# Recognizing an exposed strand on a plant protein with an antibody Fv

A site that sets nonpolar side chains beside exposed backbone poses a double problem: a binder must cover the greasy surface while offering partners to the polar groups it takes out of water. The target here, a xylanase inhibitor N-terminal domain-containing protein from flowering plants (Mesangiospermae), presented such a site, formed by a strand, a short helix and adjoining loops. All structures and binding outcomes below were predicted by a model, and none was measured.

Target sequence: MVLKLAPLLAVVFLLTGHGSAARCRDNKPRVQQTQVGFGEPPRFVVVVQNSCPMCPAVDVHINCGGFPQSLADPKVVMVIGYDDCVVNGGLPLAPLQKLSFNYTHERFGMSPKSWFLQCE

Starting Fv: VH: QVQLVQSGAEVKKPGASVKVSCKAFGYTFTGYIIHWVRQAPGQGLEWVGWILPRYGATNYAQKFQGRVTMTRDTSISTAYMELSRLRSDDTAVYYCARWNADHFPFDIWGQGTMVTVSS VL: DIQMTQSPSSVSASVGDRVTIACRASESISNALNWYQQRPGKAPQLLIYAASKLQSGVPSRFSGSGSGTDFTLTINSLQPEDFATYYCQQHNSSPRTFGGGTKLEIK

Modelled complex:
């Protein structure tokens, strides 16, 4: 039974012929923001996920509008400019890794900005 | 009182390097990005780059990429900018400035360091 | 890169006059604009951030307005200490860019 699996795996491997970067090409980091406090001001949780199942994502930046640094721990999210926040200090997020922070303020729009997939 | 104090004026020949220091007083040095901005005589302000003291991460204007190196020493609350392969058009006053991450201005500036590049 | 265009490049005015300085961005920068004053031989000083908000300690005769691409700095009732060069600066994107400056001189 082992020999039948080995040829099939080898054929699939040869026919796909693509590196891990090609398989993650459309896996931009996922940014989800959820309201978790309904007082004044409201409270939100932001979750950033490397959505690539194969490669670490390094130097991950998110759009964050005018998000002020005083609302969050710079170790988790660092404000480096208007609408430019660095996640995890730019250190790698492992495949599928999630990182989160929360803040108490009126909502800031947040979305993925830039990243580099370290598939090599 | 919050202030940035820079090293003294420098005179250099073309091809040399210069390293300017910027010491922070009265605030937590690792809590703020330090930017460098230069001003040639009689000219406007030109952004050079920034350093994030907590991690040492840097970002340089493309014009200076490959010639500028920004570093820091957190034990003495000091940022540095080194510019190599100097040429006459690098003659300028070089400022360090603290970037306020809550409202995004340069809210504290060093007094400036004159760097003169001449034969 | 976002280009910042200031006008005029210089203006002569008298104490007590009202002066308006314009700054135009090559693309929309929302309210991501600061104004700095630089007296001769001195470092720049922050006057206005977020297009219209006065820095602590700045006299109320200074005001800023605008959004998007067109911004103005207005100085009401000029004082002798206001004769300096004024710079706008965008922080909407990297690299941060400055206007060319407006030199305000005594007439």

HC and LC denote the antibody's heavy and light chains, and numbering runs sequentially along each chain.

In the starting design, HC Ile33, Trp50, Leu52 and Trp99 covered the target strand from Met78 to Gly81, and LC Arg96 hydrogen-bonded to the backbone of target Ile80. HC Ala101 and Asp102 met the target helix at Gln69 and Ser70. HC Phe104 lay against target Gly66, Val79 and Tyr82, and HC Tyr55 against target Gly89.

## 1. LC N92Y

LC N92Y made the antibody more likely to bind, by the model, and was carried forward. The asparagine in CDR-L3 had only grazed target Tyr82, whereas tyrosine packed against it. The broad ring probably supplied a surface that the short amide could not.

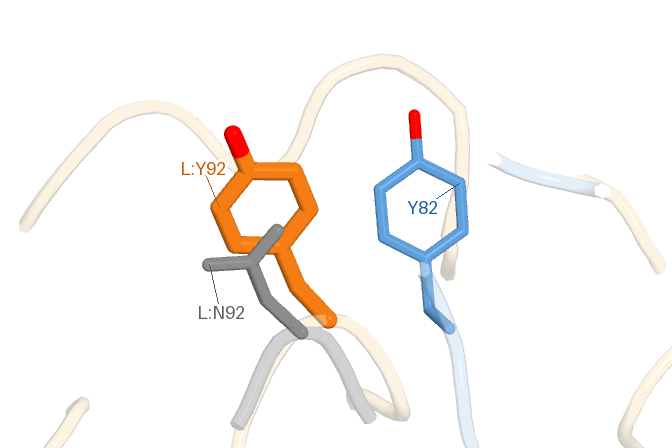
LC N92Y beside target Tyr82, with the old side chain in gray, the new one in orange and the target in blue. Each close-up shows one of several predicted models, with close polar atoms joined by dashes; some don't hold up in repeat predictions, and the text doesn't count them.

## 2. HC Y55S and HC D102I

With HC Y55S and D102I, predicted binding became far less likely, and the mutant was set aside. HC Tyr55 had rested on target Gly89. HC Asp102 had packed against target Pro68 and Ser70, hydrogen-bonding to the Gln69 and Ser70 backbone and the Ser70 side chain. The model could not place the mutant reliably. Isoleucine cannot form those bonds and serine lacks tyrosine's reach, so either mutation could have contributed.

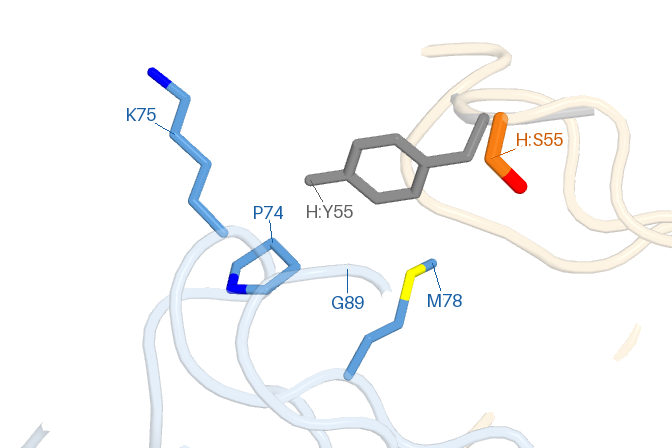
HC Y55S laid onto the earlier design's pose, near target Pro74, Lys75, Met78 and Gly89.

## 3. HC A101S and LC H91D

The mutant carrying HC A101S and LC H91D was, by the model, about as likely to bind as the best design so far, and was not kept. HC Ser101 preserved alanine's backbone-to-backbone hydrogen bond with target Gln69 but lost its packing against Gln69 and Val79. LC Asp91, like histidine, only brushed target Tyr82. Meanwhile HC Tyr55 gained contact with target Met78, perhaps offsetting the loss.

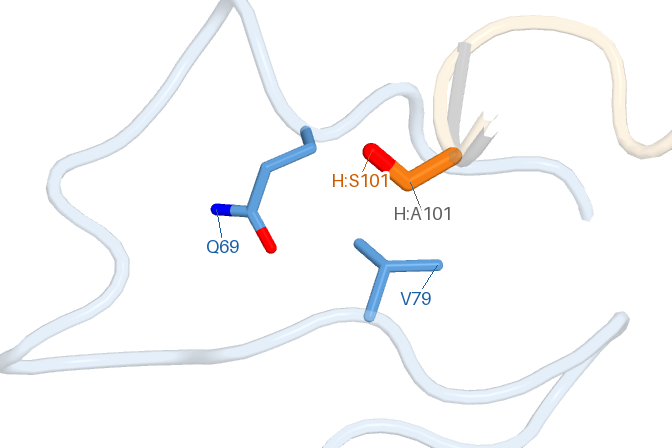
HC A101S beside target Gln69 and Val79.

## 4. HC W99L

HC W99L left the antibody much less likely to bind in the model and was dropped. The tryptophan in CDR-H3 had lain across target Val79, Ile80 and Gly81, and with leucine no dependable complex emerged. Leucine is also nonpolar, which suggested that this stretch called for the indole's size or flatness.

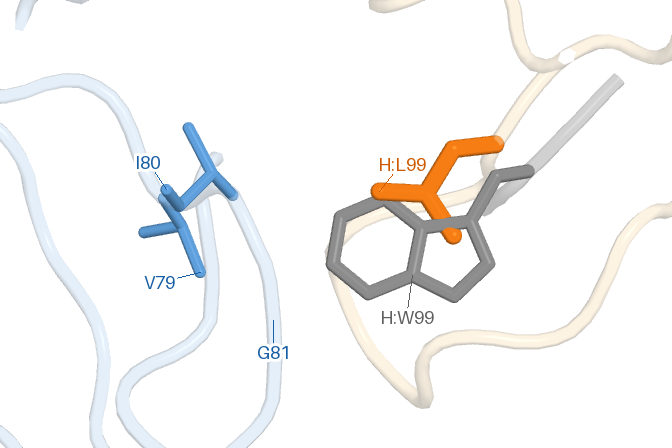
HC W99L at target Val79, Ile80 and Gly81.

## 5. HC W99M and HC D102F

Pairing HC W99M with D102F sharply lowered the modelled likelihood of binding, and neither was retained. The original residues had engaged the target's strand and helix respectively, while the mutant's placement was uncertain. Flexible methionine offers no flat face, and phenylalanine cannot replace a carboxylate's hydrogen bonds, but their separate costs were unresolved.

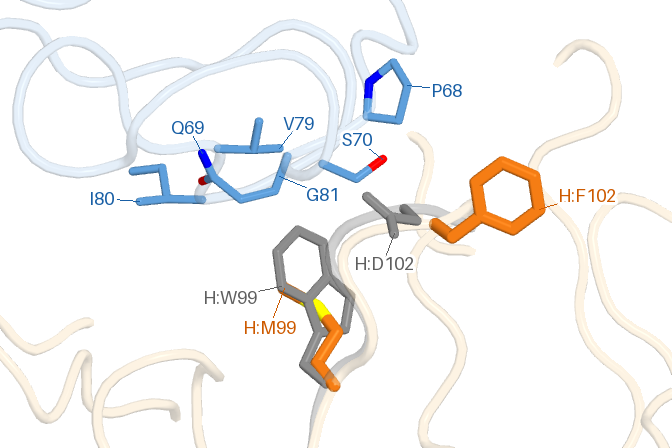
HC D102F and W99M laid onto the earlier design's pose, with target Pro68 to Ser70 and Val79 to Gly81.

## 6. HC Y32H and LC A32V

Together, HC Y32H and LC A32V gave a mutant that the model judged more likely to bind, and it became the best design so far. HC position 32 made no persistent target contact with either residue. LC Ala32 had made none either, but valine reached target Tyr82. This added nonpolar packing was a plausible cause, although neither mutation was tested alone.

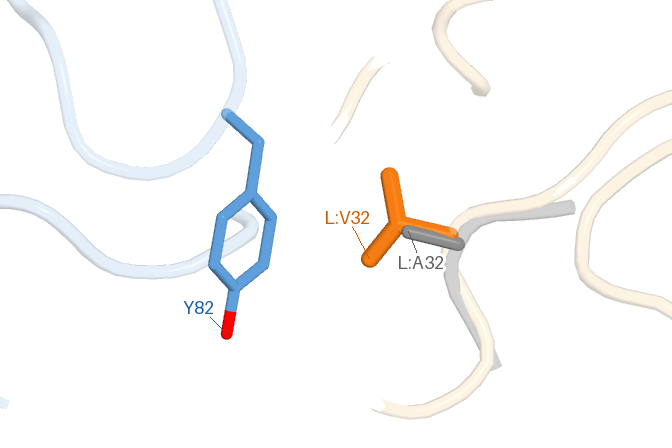
LC A32V beside target Tyr82.

## 7. HC L52K

After HC L52K, binding was far less likely by the model, so leucine stayed. Both side chains packed against target Met78, and the contacts alone did not explain the decline. One possibility was the cost of drawing a charged amine out of water beside a nonpolar patch.

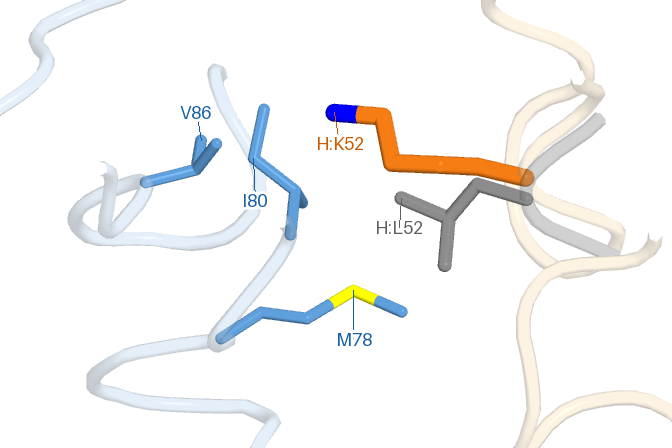
HC L52K with target Met78, Ile80 and Val86.

## 8. HC W99I

The HC W99I mutant was predicted to be much less likely to bind and was discarded. Where tryptophan had spanned target Val79 to Gly81, isoleucine yielded no trustworthy arrangement. As with leucine and methionine, a smaller aliphatic side chain seemed a poor substitute for the ring system.

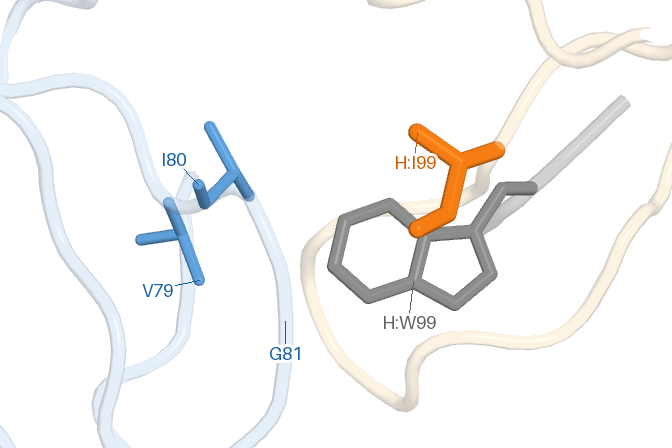
HC W99I at target Val79, Ile80 and Gly81.

## 9. HC D102N and LC Y92D

HC D102N with LC Y92D made modelled binding far less likely, and both were left behind. The mutant had no well-defined position on the target. Asparagine resembles aspartate in shape but lacks the charge that probably strengthened the bonds to target Gln69 and Ser70. The LC mutation also removed a ring from target Tyr82, so the loss could not be assigned to that charge alone.

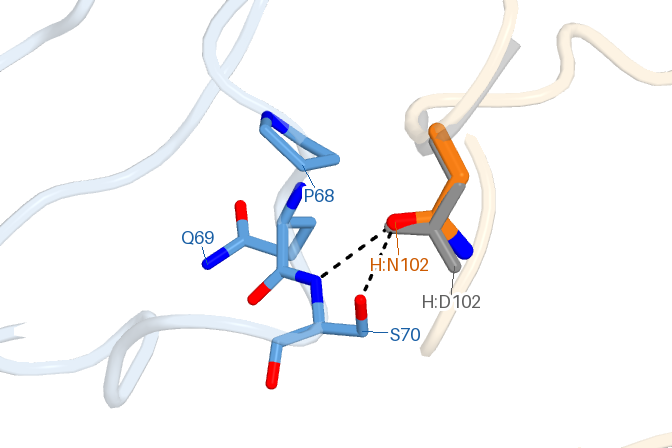
HC D102N beside target Pro68, Gln69 and Ser70.

## 10. HC F104H and LC Y92T

A mutant with HC F104H and LC Y92T was less likely to bind, by the model, and was not adopted. HC His104 kept phenylalanine's contacts with target Gly66 and Val79 but lost Tyr82, which LC Thr92 still touched. Both replacements were smaller and may have covered that target ring less fully.

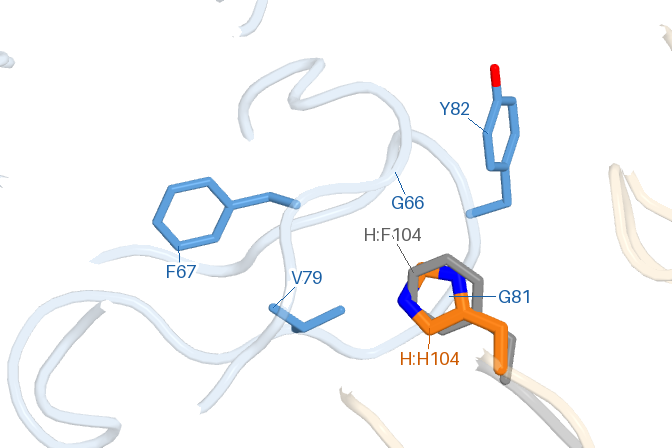
HC F104H among target Gly66, Phe67, Val79, Gly81 and Tyr82.

## 11. HC A101T and LC R96K

When HC A101T accompanied LC R96K, the predicted chance of binding fell steeply, and the pair was rejected. HC Ala101 had fitted against target Gln69 and Val79 while bonding to the Gln69 backbone. LC Arg96 only skimmed target Ile80 and Gly81 in the best design so far. No reliable pose remained. Branched threonine may have crowded the backbone pairing, though lysine could have shared the blame.

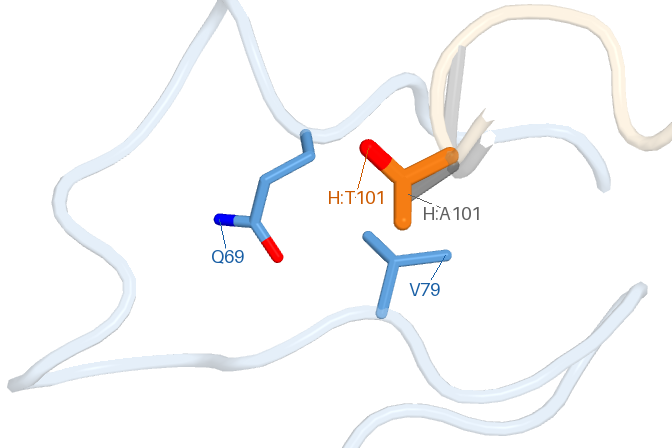
HC A101T beside target Gln69 and Val79.

## 12. HC A101Y and LC V32I

HC A101Y plus LC V32I produced an antibody far less likely to bind, according to the model, and neither was kept. HC Ala101 had nestled against target Gln69 and Val79, and LC Val32 against Tyr82, but the mutant could not be positioned with confidence. Both side chains grew, tyrosine much more so, making crowding a reasonable but unproven explanation.

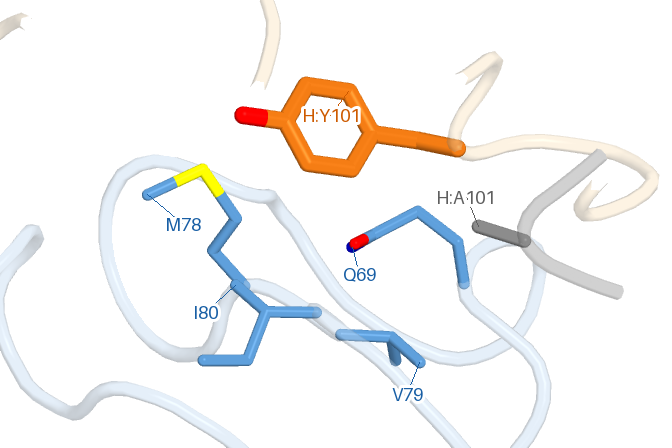
HC A101Y with target Gln69, Met78, Val79 and Ile80.

## 13. HC F104Y and LC H91D

With HC F104Y and LC H91D, the model found binding more likely, and both were carried forward. HC Tyr104 retained the packing against target Gly66, Val79 and Tyr82 and added hydrogen bonds to the backbone of Gly66 and Phe67. LC position 91 remained in only glancing contact with target Tyr82. The new hydroxyl, satisfying backbone groups without sacrificing the ring, was the likelier contributor, though it was not tested separately.

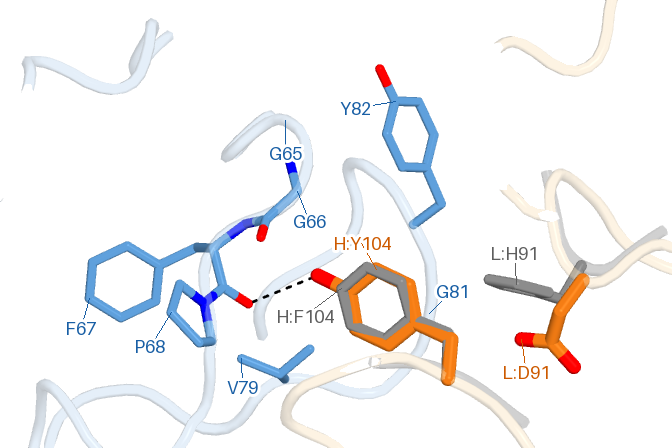
HC F104Y and LC H91D with target Gly65 to Pro68, Val79, Gly81 and Tyr82.

## 14. HC I33W

By the model, HC I33W made binding much less likely, and isoleucine was retained. Tryptophan kept the contact with target Ile80 and also reached Met78, but HC Trp50 lost its own packing against Ile80. The larger ring apparently gained its contact by disturbing a neighbor.

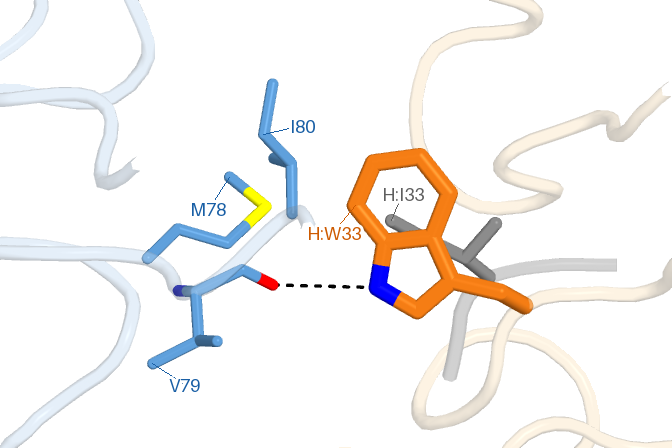
HC I33W at target Met78, Val79 and Ile80.

## 15. HC L52I and HC Y104N

The combination of HC L52I and Y104N was far less likely to bind in the model and was not kept. HC Ile52 still met target Met78 and added Ile80, whereas HC Asn104 held none of tyrosine's contacts. HC Ala101 lost its hydrogen bond and packing with target Gln69, and HC Asp102 exchanged packing against Pro68 for Gln69. HC Tyr55 gained contact with target Met78 and a bond to the Pro74 backbone. Losing the ring may have unseated CDR-H3, although an effect of L52I could not be excluded.

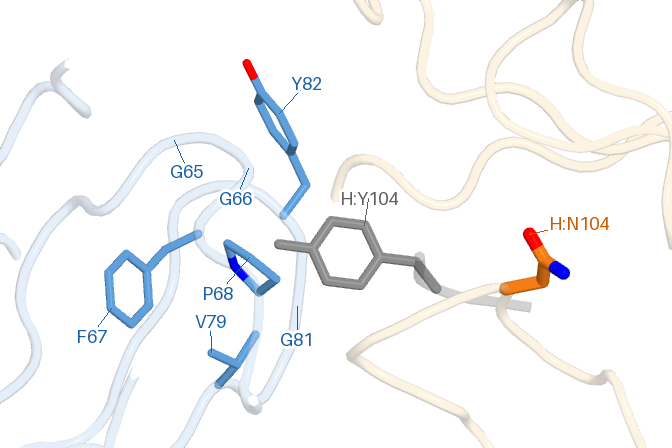
HC Y104N with target Gly65 to Pro68, Val79, Gly81 and Tyr82.

## What the target wanted from a binder

The best design overall was mutant 13, carrying HC Y32H and F104Y with LC A32V, H91D and N92Y. By the model, it was far more likely to bind than the start, and its interface was predicted with confidence.

Final Fv: VH: QVQLVQSGAEVKKPGASVKVSCKAFGYTFTGHIIHWVRQAPGQGLEWVGWILPRYGATNYAQKFQGRVTMTRDTSISTAYMELSRLRSDDTAVYYCARWNADHYPFDIWGQGTMVTVSS VL: DIQMTQSPSSVSASVGDRVTIACRASESISNVLNWYQQRPGKAPQLLIYAASKLQSGVPSRFSGSGSGTDFTLTINSLQPEDFATYYCQQDYSSPRTFGGGTKLEIK

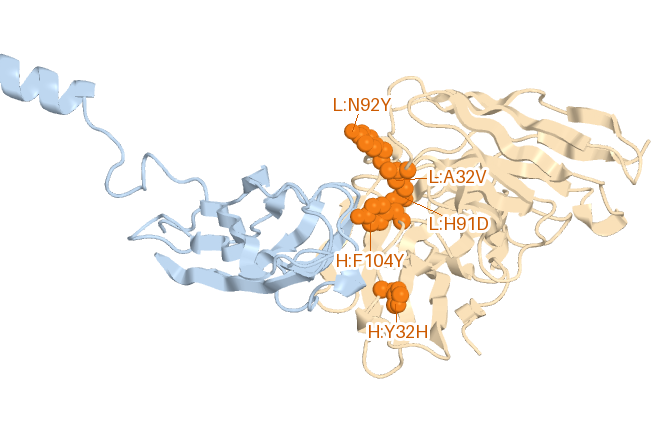
The final complex, with the target in pale blue, the binder in pale orange and side chains that differ from the start as orange spheres.

The predictions favored nonpolar cover for the target strand, with tryptophan at HC 99 supported by HC Ile33, Trp50 and Leu52. Single mutations argued against aliphatic replacements at HC 99, lysine at HC 52 and tryptophan at HC 33.

The remaining preferences rested mostly on paired mutations. At the target helix, the predictions favored a small alanine at HC 101 and a hydrogen-bonding aspartate at HC 102, and disfavored mutants with bulk at the former or no carboxylate at the latter. At HC 104 they favored tyrosine, which both packed and bonded to backbone, over smaller polar residues. Around target Tyr82, they favored an aromatic ring at LC 92, supported by a single mutation, and a compact valine at LC 32.